# Binder edits against a ChrB C-terminal domain-containing protein

The target was a bacterial ChrB C-terminal domain-containing protein.

Target sequence: MEDPGAGAHRRGGTRRVGVEGRRSGRRVTGGDAVQWVTRRQIRVNRAATAWLIRRFIDPDATFTFVEPGEVAEVERRTGAVGFDAPGARYPHKDDRGRCSFEALVQEHRPNDPALRELARIVHSADFKEGLAETPEAAGLIAISQGFPLVARDDLHTVERASFLYDALYAFLQRPRP

Starting binder: SPSMSPEERARAMLDGALALLRMYMEEDEEGMSPEERRRRREEVDEFIRRVEREFEEILRRRQ

Predicted structure:
């Protein structure tokens, strides 16, 4: 449903946050699919990761934004998949030094050169490492810091950042000489 | 010219990101009072100038 999202109180658009459990090894919620959960006040990595999830992993993804210490608890309580947070399924930095975006790209699209390049740039922006070697990260840092000026909340940031990441992905898919 | 230097690519990404922020600012201006619009435009402009200065510093450090 490409709905204008208008109206202050839509039943479908104001469902309580949460994901129901599974039945017989597969879990079905009444229209509330398995949720993804991350820390609130999202920045570079989480916006990129949300985009990656919706485009390549779970087109029906819904996102919940909680305090950092709550992500692992929400995972345990609801079965939501956590990212970029302490104790989450996809932590802020994993045992191999990867951010959650990198880990998900490696897991789901390891052979996509444009996503691999985007992951390198996101890593640099997220950890603020190698900025001289990867000056492309400056754009992601800038947009990440700018979304509070033009987005009302984290979900709105995900929606608006999706256009950016679609464009960046298309740009990075162009042949290199 | 078929290729971009890393600096040119970084500039293109920055310019695109800043253009996107302005586009969303303009979209939000529907329904704002003239004073709210002016205040927000000033905030975004100040942010953009700061970002551009920081970016030039990053490029200078590559030297």

All structures and effects reported here come from computational prediction, not from measurement.

## Binder position 13 and the contacts near target Leu149

The first candidate carried M13F, in the binder's first helix, where Met13 packed against target Ile121, Glu136 and Leu168. Checked computationally, it looked like a downgrade from the starting design, which remained the reference. No reliable pose emerged, so a poor fit of the rigid ring was only a possibility.

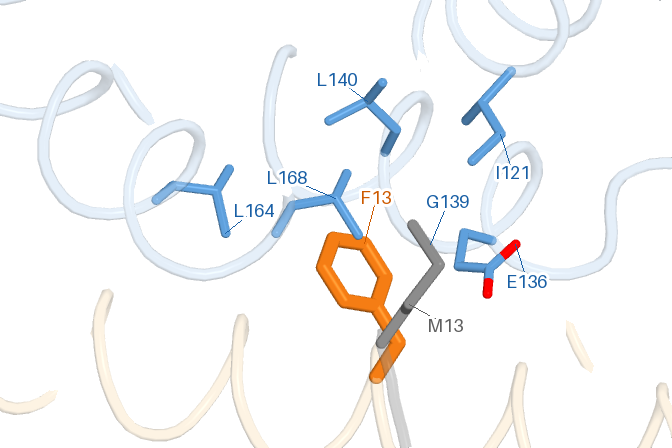
M13F near target Ile121, Glu136 and Leu168, with the old side chain gray, the new one orange and target residues blue. Here and below, any dashes link polar atoms that lie close in one sampled model; a bond that most other predictions lack is treated as absent in the text.

E43M replaced a second-helix glutamate that only grazed target Leu149. Compared with the reference, this candidate showed a predicted loss of affinity. Its placement was uncertain, and so light a contact did not explain the loss.

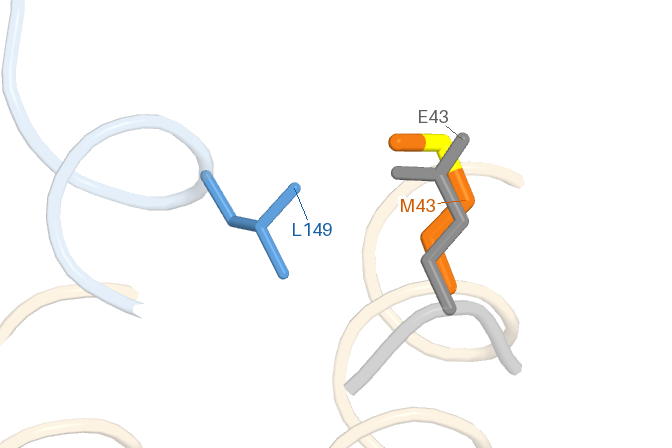
E43M beside target Leu149.

R40E reversed the charge of a second-helix arginine that hydrogen-bonded to the backbone of target Leu149. The edit probably left the binder binding much less tightly, and the complex could not be modelled with confidence. Glutamate cannot donate that bond, and its negative charge may also have suited the site poorly.

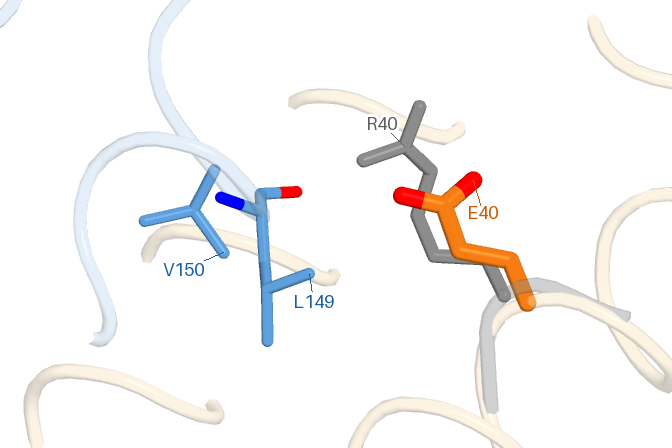
R40E laid onto the earlier design's pose, near target Leu149 and Val150.

M25L and E43I came together, at residues that brushed target Val150 and Leu149, respectively. Once they were introduced, the binder was predicted to be much weaker. With no dependable pose, neither edit could be singled out, and both were dropped.

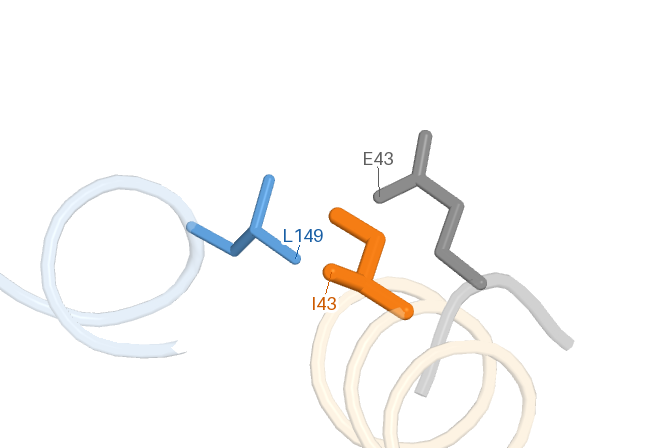
E43I beside target Leu149.

## The patch around target Pro135 and Glu136

P6R altered the start of the first helix, where Pro6 lightly touched target Pro135 and Glu136. This candidate far outperformed the reference in predicted binding and replaced it. Arg6 packed against both residues and formed a salt bridge with Glu136. Its reach and positive charge likely suited this acidic patch, despite the nearby target Arg120.

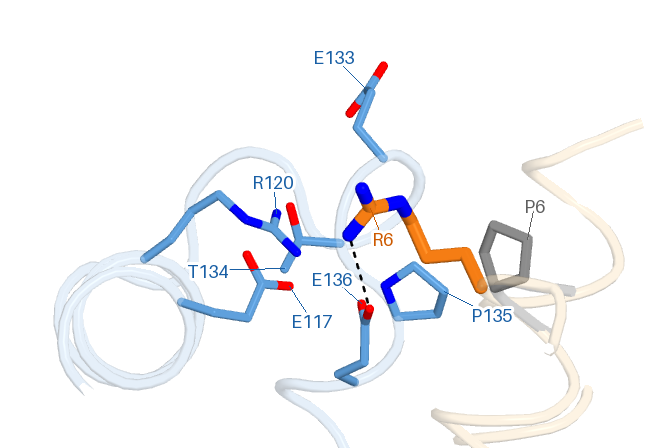
P6R among target Arg120, Glu133, Pro135 and Glu136.

M13F returned alongside I58R, with Met13 lying against target Ile121, Glu136 and Leu168, and second-helix Ile58 against target Leu131. In the model, the pair appeared to improve binding, and both edits joined the reference. Phe13 packed on target Glu136, Gly139, Leu140 and Leu168, while Arg58 only skimmed Leu131 and Ala138. Binder Arg6 traded its Glu136 contacts for packing on target Glu133, and binder Arg9 lost a salt bridge to target Glu117. The ring may have suited the largely nonpolar surface, but M13F alone had fared worse in the starting design, so the gain could reflect I58R or the changed background.

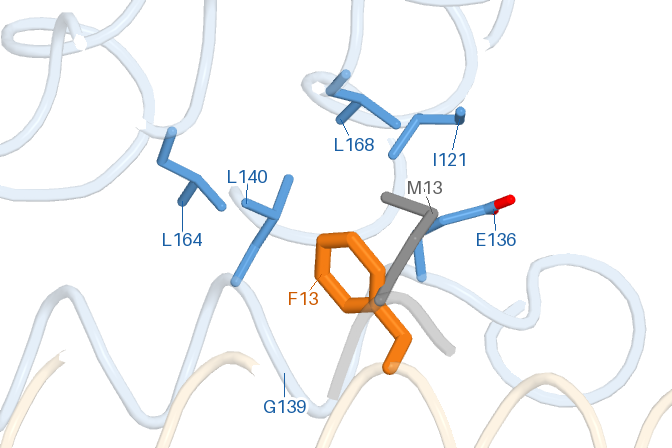
M13F near target Glu136, Gly139, Leu140 and Leu168.

## The edge at target Leu149 and Val150

M25A shortened a first-helix methionine that made scant contact with target Val150. Checked by computation, it looked like a wash and was not kept. Ala25 still brushed Val150, suggesting that the long side chain had added little. The salt bridge from binder Asp28 to target Arg160 gave way to one from Glu29. Binder Arg40 lost its hydrogen bond and packed on Val150, so that bond appeared dispensable here.

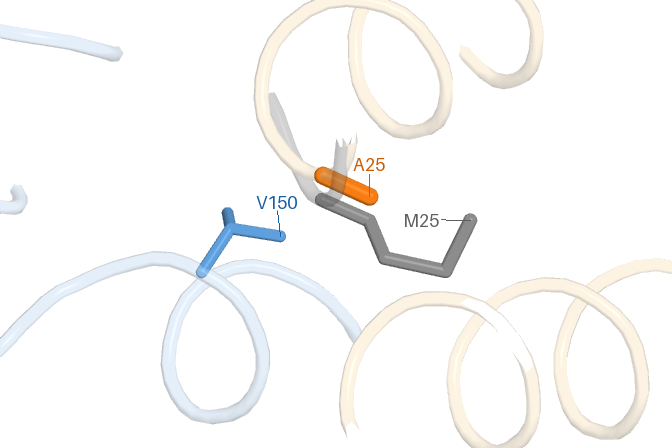
M25A beside target Val150.

E43L revisited the glutamate at the fringe of target Leu149. Against the reference, the candidate showed essentially no change in predicted affinity and was set aside. Leu43 made equally faint contact, although binder Tyr24 gained a backbone hydrogen bond to target Arg160. None of the hydrophobic replacements at position 43 had brought a gain, perhaps because it lay too far out to bury them.

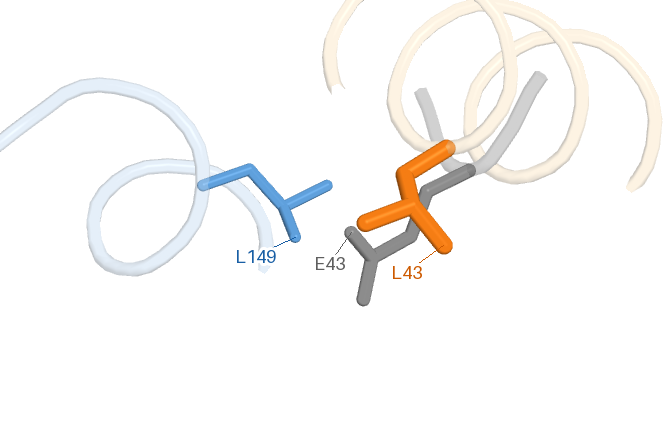
E43L beside target Leu149.

## The nonpolar face along target Gly139 to Val150

F13H exchanged the ring that packed on target Glu136, Gly139, Leu140 and Leu168 for a smaller, polar one. This probably left the binder binding about as tightly, and Phe13 stayed. His13 packed on target Pro135 and Glu136, and binder Leu14 lost its contact with Gly139. The unchanged outcome suggested that phenylalanine's nonpolar contacts were not essential.

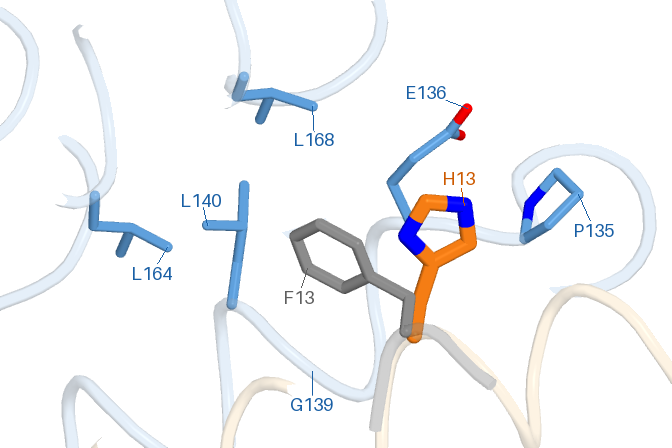
F13H near target Pro135, Glu136, Leu140 and Leu168.

L20V and F47L shrank a residue on each helix: Leu20 met target Ile143, Phe163 and Leu164, and Phe47 covered target Gln145, Gly146 and Leu149. With both introduced, the binder was predicted to be far weaker and had no well-defined pose. The smaller side chains may have left gaps in the interface, though their effects could not be separated.

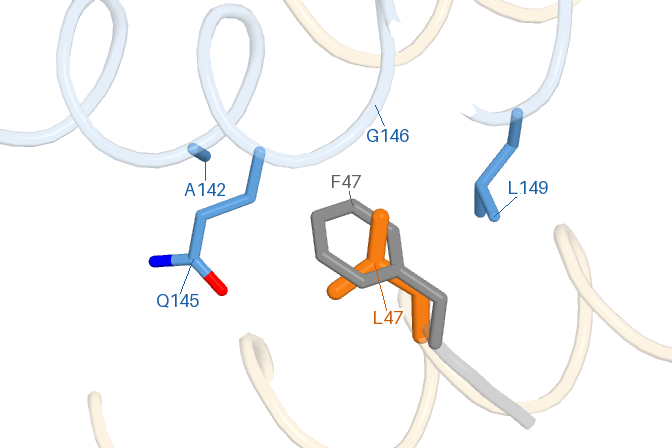
F47L near target Gln145, Gly146 and Leu149.

The next candidate combined F13L, L14H and R58D. Phe13 sat on the target's Leu140 and Leu168 patch, Leu14 on its Gly139, and Arg58 loosely by its Leu131 and Ala138. In predicted binding, the candidate fell far below the reference. Leu13 kept only Glu136, His14 grazed Gly139 and Ala142, and Asp58 made no lasting contact. Binder Val51 also came away from Ala142. The combined loss of packing was a plausible cause.

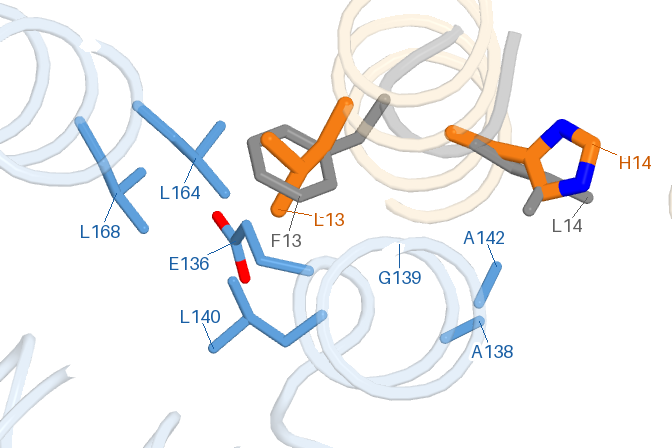
F13L and L14H near target Glu136, Gly139, Leu140 and Ala142.

L20R, E27D and R58Y were tried together. Leu20 rested on target Ile143, Phe163 and Leu164, Glu27 formed a salt bridge with target Arg160, and Arg58 skimmed target Leu131 and Ala138. In the model, the edits appeared to leave the binder much worse at binding, with no trustworthy pose. Burying a charge at position 20 was a likely problem, but the shorter acid or the new tyrosine could also have contributed.

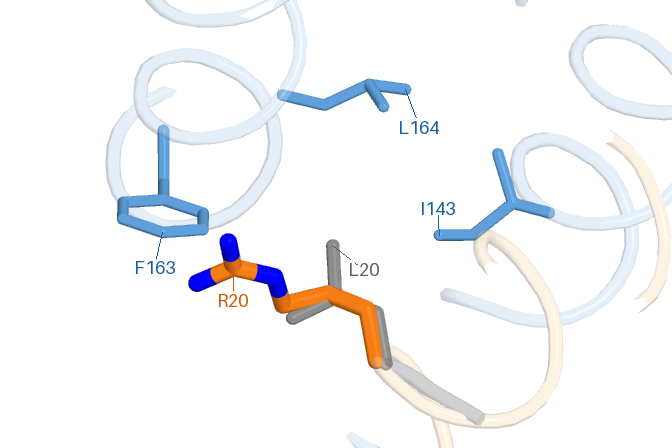
L20R laid onto the earlier design's pose, near target Ile143, Phe163 and Leu164.

L21G removed a first-helix side chain that packed on target Gly146 and Val150. The computed result looked like a large downgrade, and the binder's position became uncertain. Glycine offers no side chain for packing and tends to destabilize helices, either of which could explain the loss.

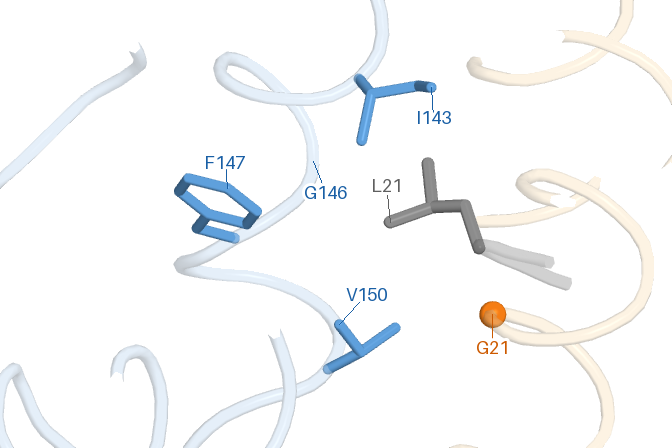
L21G near target Ile143, Gly146 and Val150.

V44I and R58L both fell in the second helix, where Val44 packed on target Leu149 and Arg58 brushed target Leu131 and Ala138. Relative to the reference, the pair brought a large predicted loss of affinity. Yet Ile44 still packed on Leu149, Leu58 packed on Leu131, and binder Leu21 shifted from target Val150 to Ile143. These contacts offered no clear explanation.

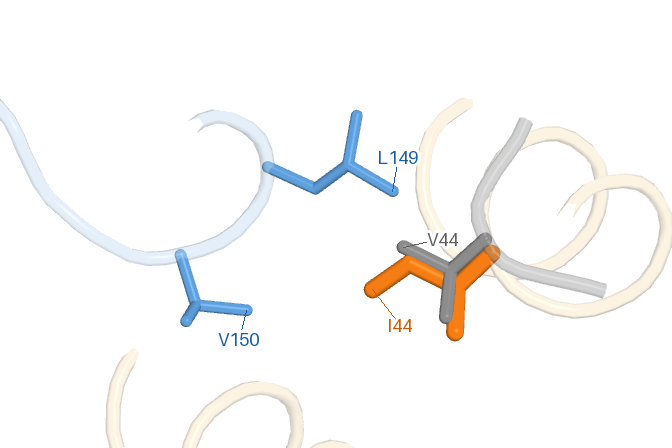
V44I near target Leu149 and Val150.

L14F, L18M and V51K surrounded one stretch of target helix. Leu14 packed on its Gly139, Leu18 just reached its Ala142, and Val51 packed on Ala142 from the binder's second helix. The edits probably left the binder binding more tightly, and all three entered the reference. Phe14 covered Gly139 and Ala142, Met18 packed on Ala142 and Ile143, and Lys51 kept Ala142 while packing on and hydrogen-bonding to target Gln145. The small glycine and alanine likely left room for larger side chains, though no single edit could be credited.

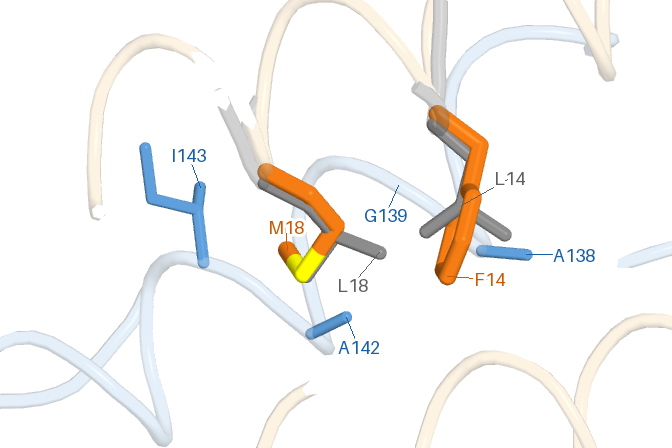
L14F and L18M near target Gly139, Ala142 and Ile143.

A17L enlarged a first-helix alanine that packed on target Ile143. With it, the binder was predicted to be neither tighter nor weaker, so Ala17 stayed. Leu17 reached target Gly139, Leu140, Ile143 and Leu164, but binder Phe13 lost Gly139. The two side chains may have competed for the same surface.

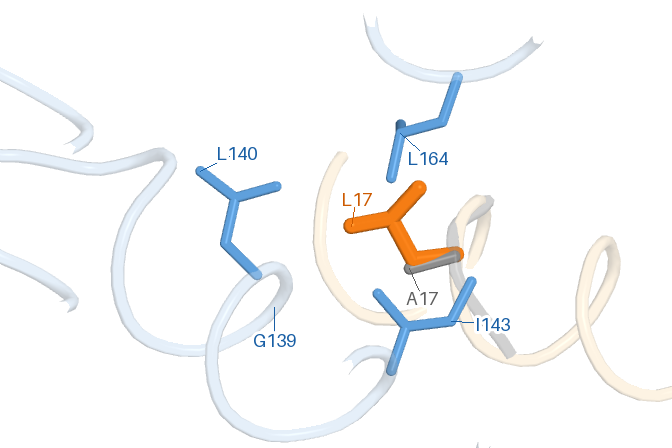
A17L near target Gly139, Leu140, Ile143 and Leu164.

## The whole interface

The best design carried P6R, M13F, L14F, L18M, V51K and I58R. It was predicted to bind far better than the starting design, with a confidently modelled interface.

Final binder: SPSMSREERARAFFDGAMALLRMYMEEDEEGMSPEERRRRREEVDEFIRRKEREFEERLRRRQ

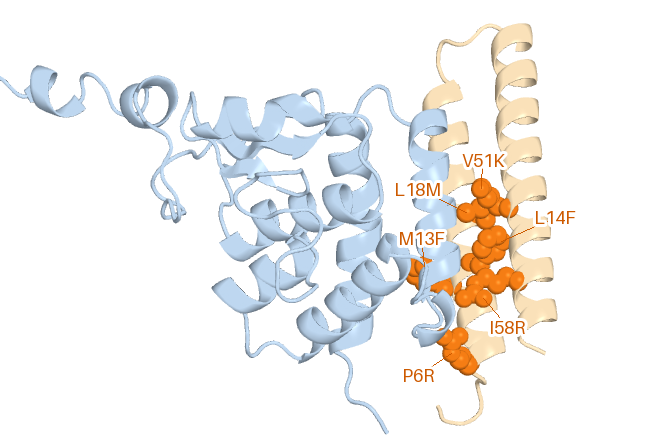
The final complex, with the target pale blue, the binder pale orange and the side chains that differ from the start as orange spheres.

The predictions favored a broad hydrophobic face over target Gly139, Ala142, Ile143, Gly146, Leu149, Val150, Phe163 and Leu164. On the binder, that meant keeping Leu21 and, on evidence from combined edits, Leu20 and Phe47, with Phe14 and Met18 adding cover. Position 13 accepted phenylalanine or histidine, and alanine sufficed at 17.

At the margins, the predictions favored long, positively charged binder residues. Arg6, near target Glu133 and Pro135, had the clearest support. Arg40 was preferred to glutamate, while Lys51 and Arg58 gained only alongside other edits. Binder Tyr24, Glu27 and Asp28 engaged target Arg160, but were never varied alone.

The predictions argued against shrinking the central hydrophobic residues or, less certainly, placing a charge among them. Hydrophobic edits at binder position 43 brought no predicted benefit, and extra contact, as with Leu17, did not by itself mean tighter predicted binding.